# Designing a minibinder against a GHKL domain-containing protein

Our target is a GHKL domain-containing protein from Bacillota.

Target sequence: MEAQNKGIGISVEIDEPVRDLFIEVLDFITFLSILCDNAIEASLESEDPQLTLAMLQETNSLILIVENSTKAEKIDLARIFEKDYSSKGEGRGLGLYKIQQLLEKYPKTTVSTKSSNYRFTQSLTFWKE

Starting minibinder: MEEFDLDEPPSIEELEEIGEKDINEFIRMFIKGYIKAKLNGSDEEKEKYKEAGARILEKLKKR

The predicted pose of the binder on its target:
Amino acid sequence: MEAQNKGIGISVEIDEPVRDLFIEVLDFITFLSILCDNAIEASLESEDPQLTLAMLQETNSLILIVENSTKAEKIDLARIFEKDYSSKGEGRGLGLYKIQQLLEKYPKTTVSTKSSNYRFTQSLTFWKE
Amino acid sequence: MEEFDLDEPPSIEELEEIGEKDINEFIRMFIKGYIKAKLNGSDEEKEKYKEAGARILEKLKKR
Repeated sequence: MEAQNKGIGISVEIDEPVRDLFIEVLDFITFLSILCDNAIEASLESEDPQLTLAMLQETNSLILIVENSTKAEKIDLARIFEKDYSSKGEGRGLGLYKIQQLLEKYPKTTVSTKSSNYRFTQSLTFWKE
Repeated sequence: MEEFDLDEPPSIEELEEIGEKDINEFIRMFIKGYIKAKLNGSDEEKEKYKEAGARILEKLKKR
């Protein structure tokens, strides 16, 4: 009997049509792909891999939320940035260097990061102007 | 019981057809295909989905 029949529990919650990204499309895809890569890699280390993506379109903003299960109850956020910045180089690791470059291009973008209770959540808000 | 079937990710052509009709469903299918490519360890497939996604979303932005 194979123990690999479980996949990643994936939930995508987008209640309203996404119309305005407020940033360039290629940059949005880059944010999304890096967040997904990181979430997948971390979730696979947990006992019950889970990934949730949510998008909330507002008049002057778009909120992108990516949440994943983690092996540890709480992740040291400073160590995550050090790991990607110091160990992998050109964005093959966690991609945090590339995210930092994009945030410099979009300085109004707000980032919220939380880690507790075996869950890691990143929220990015892209603003009109 | 498994809630997701990642054995049949959408083709690029399917993504394009969905994207012309329903951006939210496009995003869901894009994420499904990207996740499958990541799980297979295929950087080539991941790049294909990223390139297609950018192209499709750019078309929608112009509407």

Every structure and binding change here is a computer prediction, not a laboratory measurement.

## Trial 1: F4Y

Engineered into the starting design, our first baseline, the F4Y mutation is predicted to preserve binding. Phe4, in the binder's opening loop, rests against the target's Ile10. Tyrosine adds a hydroxyl to the ring and loses that contact, while binder Glu58 picks up one with target Val25. We keep phenylalanine.

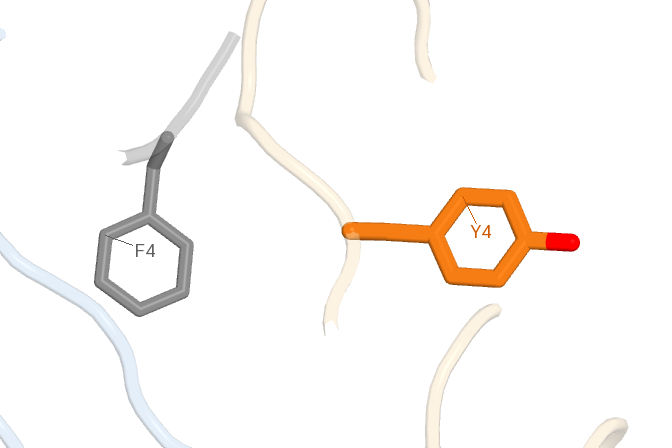
F4Y with the old binder laid onto the new pose, the old side chain gray and the new one orange; target residues, blue in these close-ups, are too distant to appear. Only one of the repeated predictions is pictured each time, with dashes for its possible hydrogen bonds; the text goes by what most predictions agree on, which may be fewer bonds.

## Trial 2: L57F

With L57F, the binder is expected to bind no differently. Leu57, on its third helix, lies against the target's Val25, Phe28 and Ile29. Phenylalanine keeps Val25 and Phe28 but trades Ile29 for Leu21. This greasy patch seems to accept either hydrophobic side chain, and leucine stays.

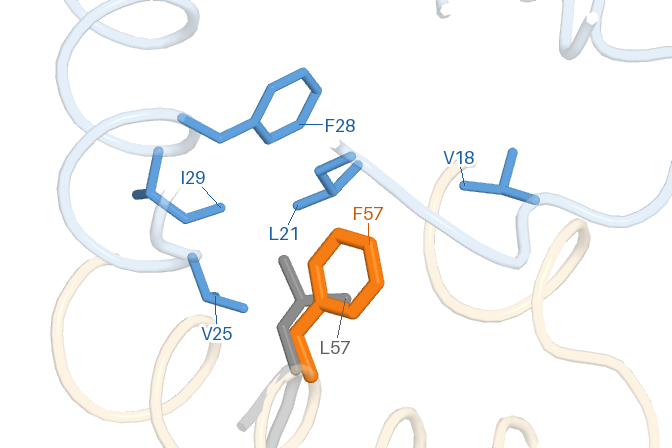
L57F among target Val18, Leu21, Val25, Phe28 and Ile29.

## Trial 3: K38H/N40D

Against the baseline, K38H/N40D raises predicted affinity. Lys38, on the binder's second helix, meets the target's Asp37, Ile40 and Glu41, forming a salt bridge with Glu41. Histidine keeps those neighbours and exchanges the salt bridge for a hydrogen bond to Asp37. Binder position 40 has no lasting target contact as either asparagine or aspartate.

A compact, hydrogen-bonding ring may suit this acidic spot, but we cannot divide the credit between the mutations. Both enter the baseline.

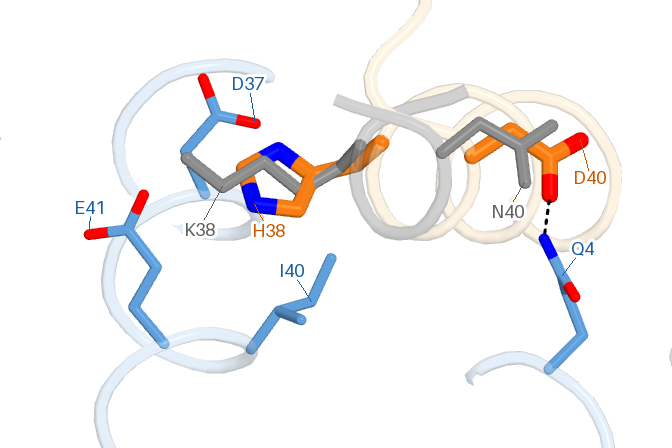
K38H/N40D with target Gln4, Asp37, Ile40 and Glu41.

## Trial 4: E3D/L60I

Introduced together, E3D/L60I tightens modelled binding. In the binder's opening loop, Glu3 grazes target Ile10 and Ser11, and the shorter aspartate grazes only Ile10. On the third helix, Leu60 lies against target Val18, Arg19 and Leu21, and isoleucine gives up those contacts.

So why the gain? The mutated residues do not explain it. Elsewhere, binder Phe4 gains target Val12, Phe30 gains Ile29 and Lys50 gains Ser33, while binder Ile31 loses Leu32, so the interface may be settling differently. We carry both mutations forward.

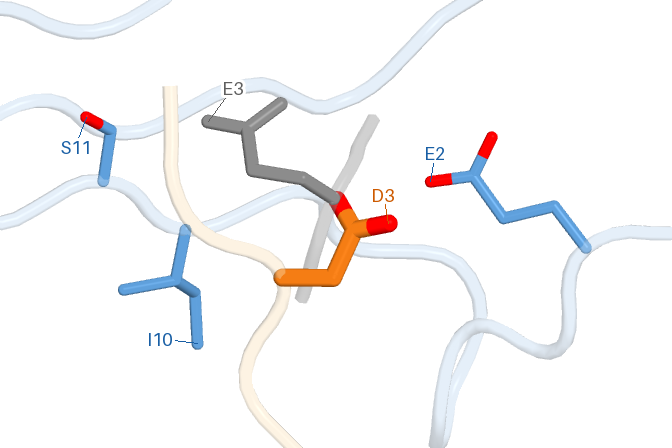
E3D with target Glu2, Ile10 and Ser11.

## Trial 5: M1T/I23Y

The M1T/I23Y binder is predicted to bind about as well as the baseline. At the start of the chain, threonine loses methionine's faint contact with target Ser11. On the second helix, tyrosine keeps Ile23's contact with target Val18 and extends to Arg19. Meanwhile, binder Ile31 swaps target Val12 for Leu32, and binder Leu39 reaches target Ile8. These shifts bring no net benefit, and we adopt neither mutation.

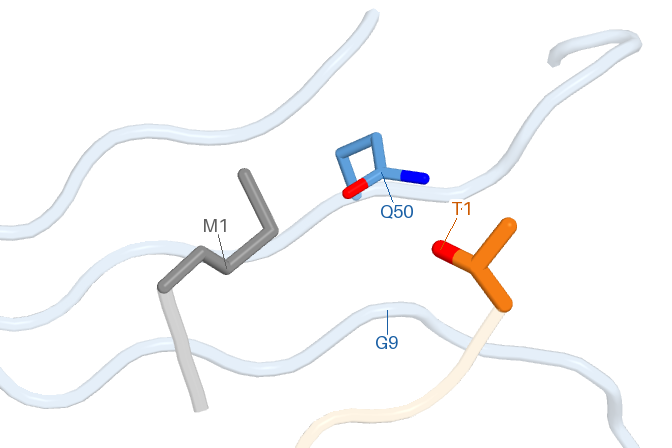
M1T with target Gly9 and Gln50, the old binder laid onto the new pose.

## Trial 6: K61L

Relative to the baseline, K61L increases computed affinity. Lys61, near the end of the binder's third helix, only brushes the target's Ile23 and Val25. Leucine settles against target Arg19 and Leu21, which binder position 60 met before it became isoleucine.

This time we have a single mutation to credit. The likely reason is that leucine can bury its hydrocarbon against Leu21 and the nonpolar stem of Arg19, without bringing a positive charge near that arginine. Leu61 joins the baseline.

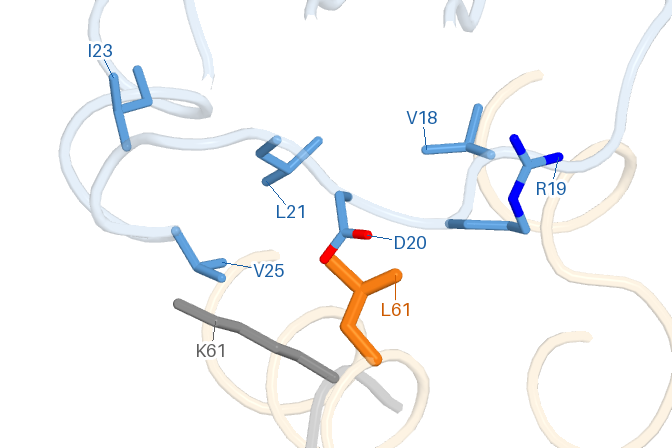
K61L with target Val18, Arg19, Asp20, Leu21, Ile23 and Val25.

## Trial 7: N24P/E58R

Built into the baseline, N24P/E58R is predicted to loosen binding. Asn24, on the binder's second helix, hydrogen-bonds to the target backbone at Ile14, Glu16 and Val18. Proline still touches Ile14 but cannot donate those bonds. On the third helix, position 58 contacts target Val25 as either glutamate or arginine.

Nearby, binder Ile27 loses target Val18 and Ile31 loses Val12, though binder Leu39 and Leu57 gain Ile8 and Leu21, respectively. Proline may be unsettling this stretch of helix, but the pair alone cannot tell us. We discard both.

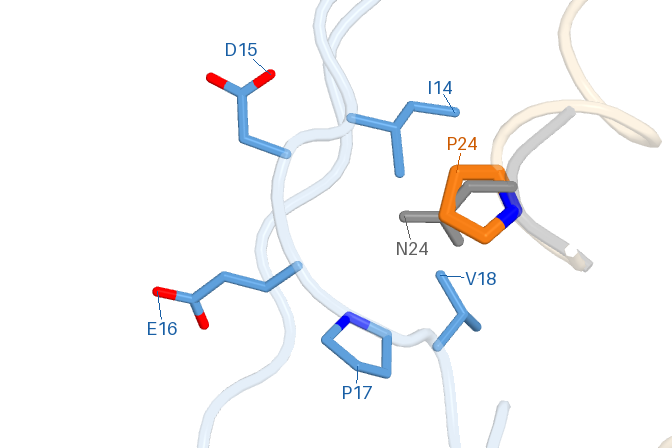
N24P beside target Ile14, Asp15, Glu16, Pro17 and Val18.

## Trial 8: N24I/A54S

With N24I/A54S, we expect the binder to hold the target much as before. Isoleucine also gives up Asn24's hydrogen bonds, but it nestles against target Ile14, Glu16 and Pro17. On the binder's third helix, serine retains Ala54's contact with target Leu26.

Notice that losing those hydrogen bonds does not always carry a net cost. Perhaps isoleucine's nonpolar contacts compensate. The baseline is unchanged.

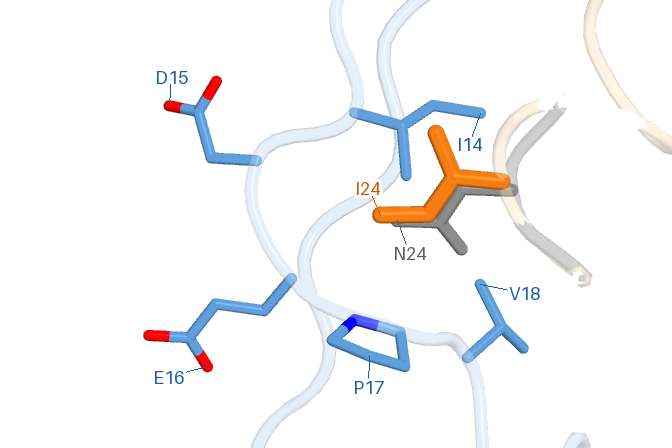
N24I beside target Ile14, Asp15, Glu16, Pro17 and Val18.

## Trial 9: E58R

On its own, E58R keeps predicted affinity at baseline. The charge reverses, yet the binder residue still leans on target Val25, probably through the hydrocarbon stem that both side chains share. This points to proline as the likelier cause of the loss in trial 7. Glu58 stays.

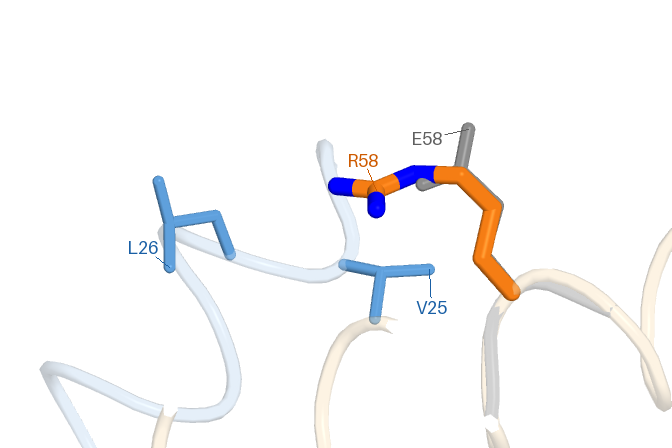
E58R with target Val25 and Leu26.

## Trial 10: E2V

Placed in the binder's opening loop, the E2V mutation preserves modelled binding. Glu2 has no persistent target contact, and valine only skims target Ile10 and Ser11. That is probably too little burial to reward a hydrophobic side chain, and we leave it out.

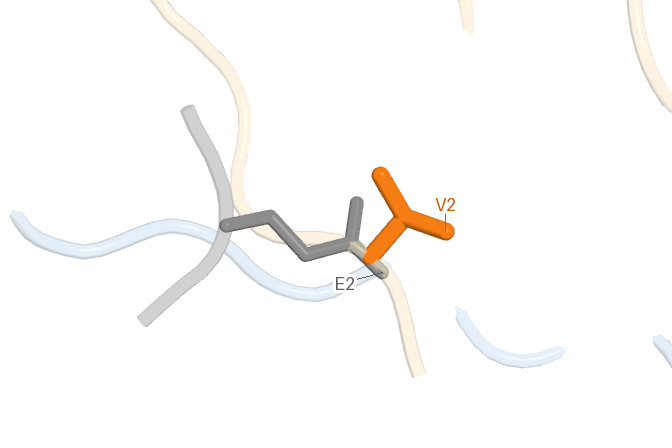
E2V with the old binder laid onto the new pose and no target residue near enough to draw.

## Trial 11: A54S

Taken alone, A54S makes the binder neither better nor worse in the prediction. Ala54 sits against target Leu26, whereas serine makes only glancing contact with Val25, Leu26 and Ile29. Those nonpolar side chains offer a hydroxyl little to bond with. The result also suggests that serine was not hiding a large cost of N24I in trial 8. We retain alanine.

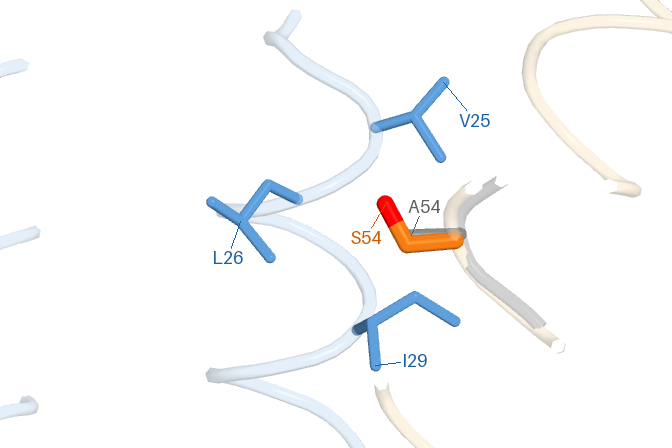
A54S with target Val25, Leu26 and Ile29.

## Trial 12: N24M/L57F

Compared with the baseline, N24M/L57F lowers predicted affinity. Methionine replaces Asn24's hydrogen bonds to the target backbone with contacts along Ile14, Asp15, Glu16 and Pro17. At binder position 57, phenylalanine keeps target Val25 and Phe28 and adds Ile29.

L57F was neutral on the starting design, so suspicion falls on methionine, though it is not isolated here. Its long, flexible chain may compensate for the lost bonds less well than isoleucine does. We take neither mutation.

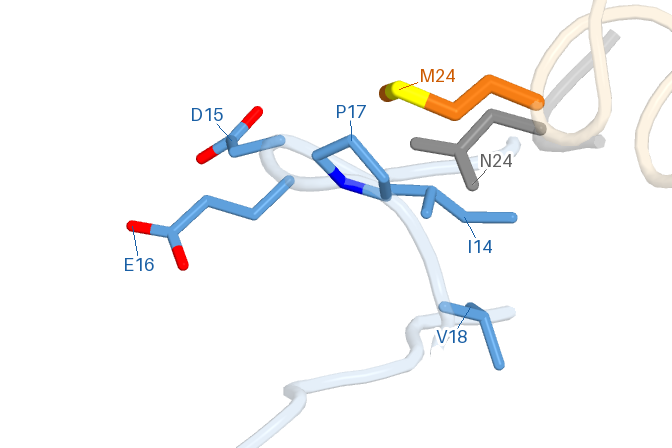
N24M beside target Ile14, Asp15, Glu16, Pro17 and Val18.

## Trial 13: A54D

Engineered into the baseline, A54D leaves computed binding about the same. Aspartate keeps alanine's contact with target Leu26 and adds a hydrogen bond to that residue's backbone. Binder Met1 also reaches target Glu13. The new bond may only repay the cost of drawing a charged group partly out of water. Ala54 remains.

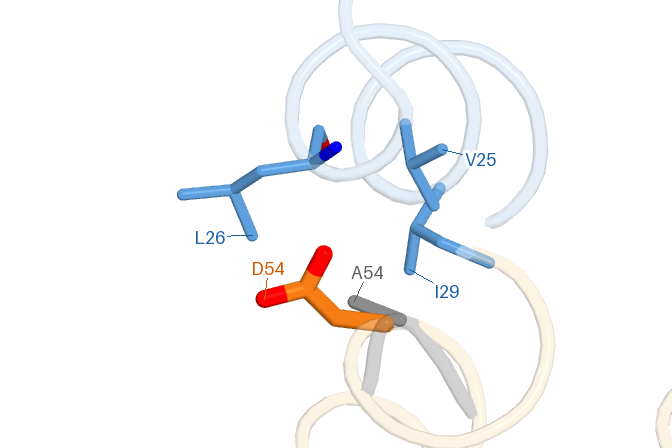
A54D with target Val25, Leu26 and Ile29.

## Trial 14: L57D

With L57D, the binder is predicted to bind far worse. Leu57 covers the target's Val25 and Phe28, but aspartate holds on to neither, and binder Leu61 also loses target Arg19.

Remember that phenylalanine was tolerated here. A short, charged side chain presumably cannot cover this hydrophobic patch, and its loss seems to loosen the end of the helix too. We keep leucine.

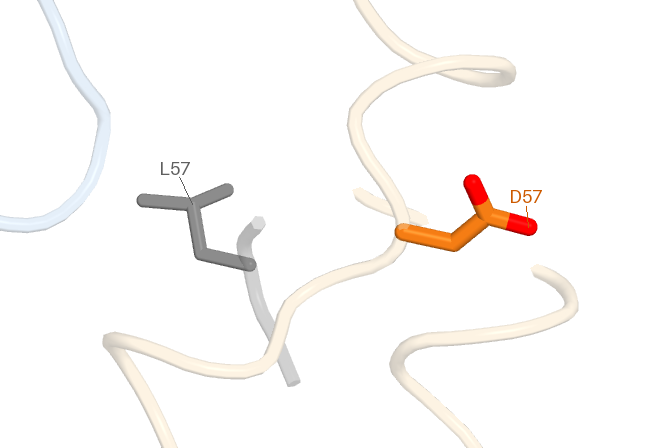
L57D with the old binder laid onto the new pose and no target residue near enough to draw.

## Trial 15: M1S

Set against the baseline, M1S raises modelled affinity. The binder's Met1 has no consistent contact here, while serine lightly touches the target strand at Ser11, Val12 and Glu13. Such faint contacts do not really explain the gain. Threonine, also small and polar, brought no benefit in trial 5, though it came with I23Y on an earlier baseline. Ser1 is carried forward.

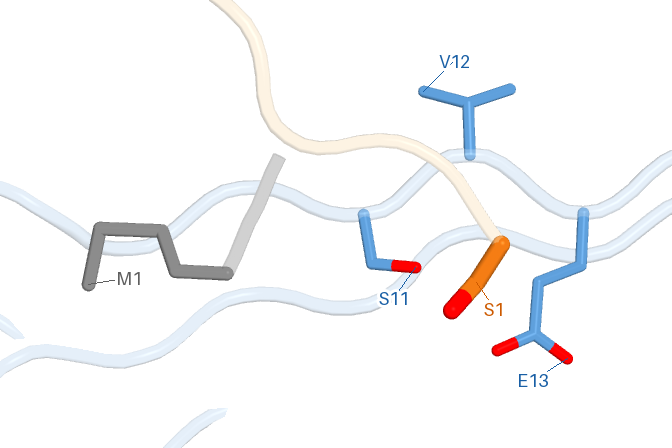
M1S with target Ser11, Val12 and Glu13.

## Trial 16: E2V

Now introduced next to Ser1, the E2V mutation is again predicted to preserve binding. In this baseline, binder Glu2 brushes target Ile10, Ser11 and Val12. With valine, the binder's backbone forms a hydrogen bond to the backbone of Val12. As at position 54, a new bond brings no clear gain, so Glu2 stays.

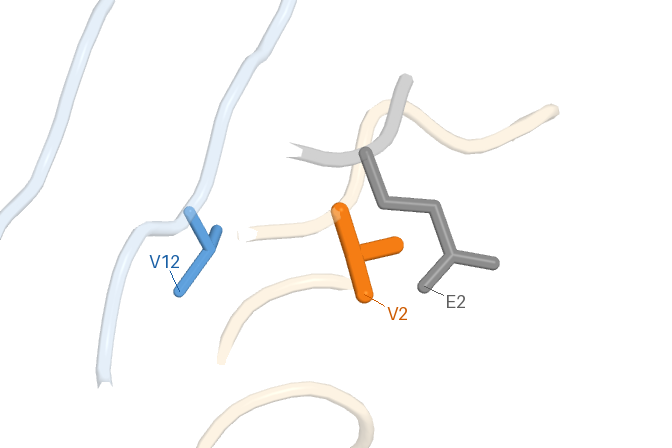
E2V with target Val12.

## Trial 17: D7N

D7N is expected to make no real difference to binding. Neither aspartate nor asparagine at this binder loop position keeps in contact with the target, which probably explains why removing the charge matters so little. We keep Asp7.

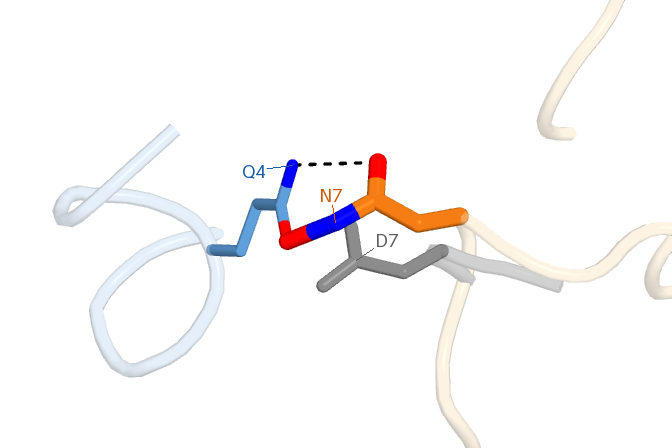
D7N with target Gln4.

## The final design and what the target wants

Our best design is the baseline from trial 15, carrying M1S/E3D/K38H/N40D/L60I/K61L. It is predicted to bind far better than the starting design, and its interface is modelled with confidence.

Final sequence: SEDFDLDEPPSIEELEEIGEKDINEFIRMFIKGYIKAHLDGSDEEKEKYKEAGARILEKILKR

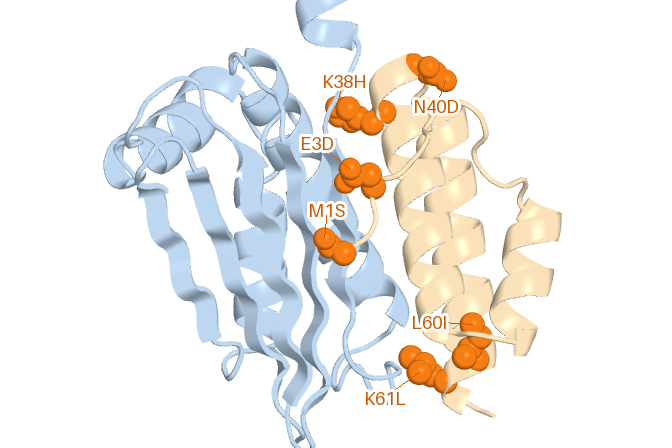
The final complex, with the target pale blue, the binder pale orange and the side chains that differ from the start as orange spheres.

The predictions favor a broad hydrophobic face. The binder's Phe4 and Leu6 cover target Ile10, while its Ile23, Ile27, Phe30, Ile31 and Ile35 spread over target Ile10, Val12, Ile14, Val18, Ile29, Leu32, Ile40, Leu53 and Met55. Most of these positions were never varied, so that advice rests on their contacts. The firmer evidence is on the third helix: position 57 favors leucine or phenylalanine against target Val25 and Phe28, and position 61 favors leucine over lysine beside target Arg19 and Leu21.

Polar groups are favored where the target offers them partners. In the final model, binder His38 hydrogen-bonds to target Asp37 and Glu41, and Asp37 also takes a hydrogen bond from binder Tyr34 and a salt bridge from Lys46. Binder Asn24 bonds to the target backbone at Glu16 and Val18, although isoleucine appears tolerable there. Serine is favored over methionine at binder position 1, while positions 2, 7, 54 and 58 are indifferent to the substitutions we have seen.

Above all, the predictions argue against aspartate at binder position 57. With less certainty, since each came paired with another mutation, they also argue against proline or methionine at position 24.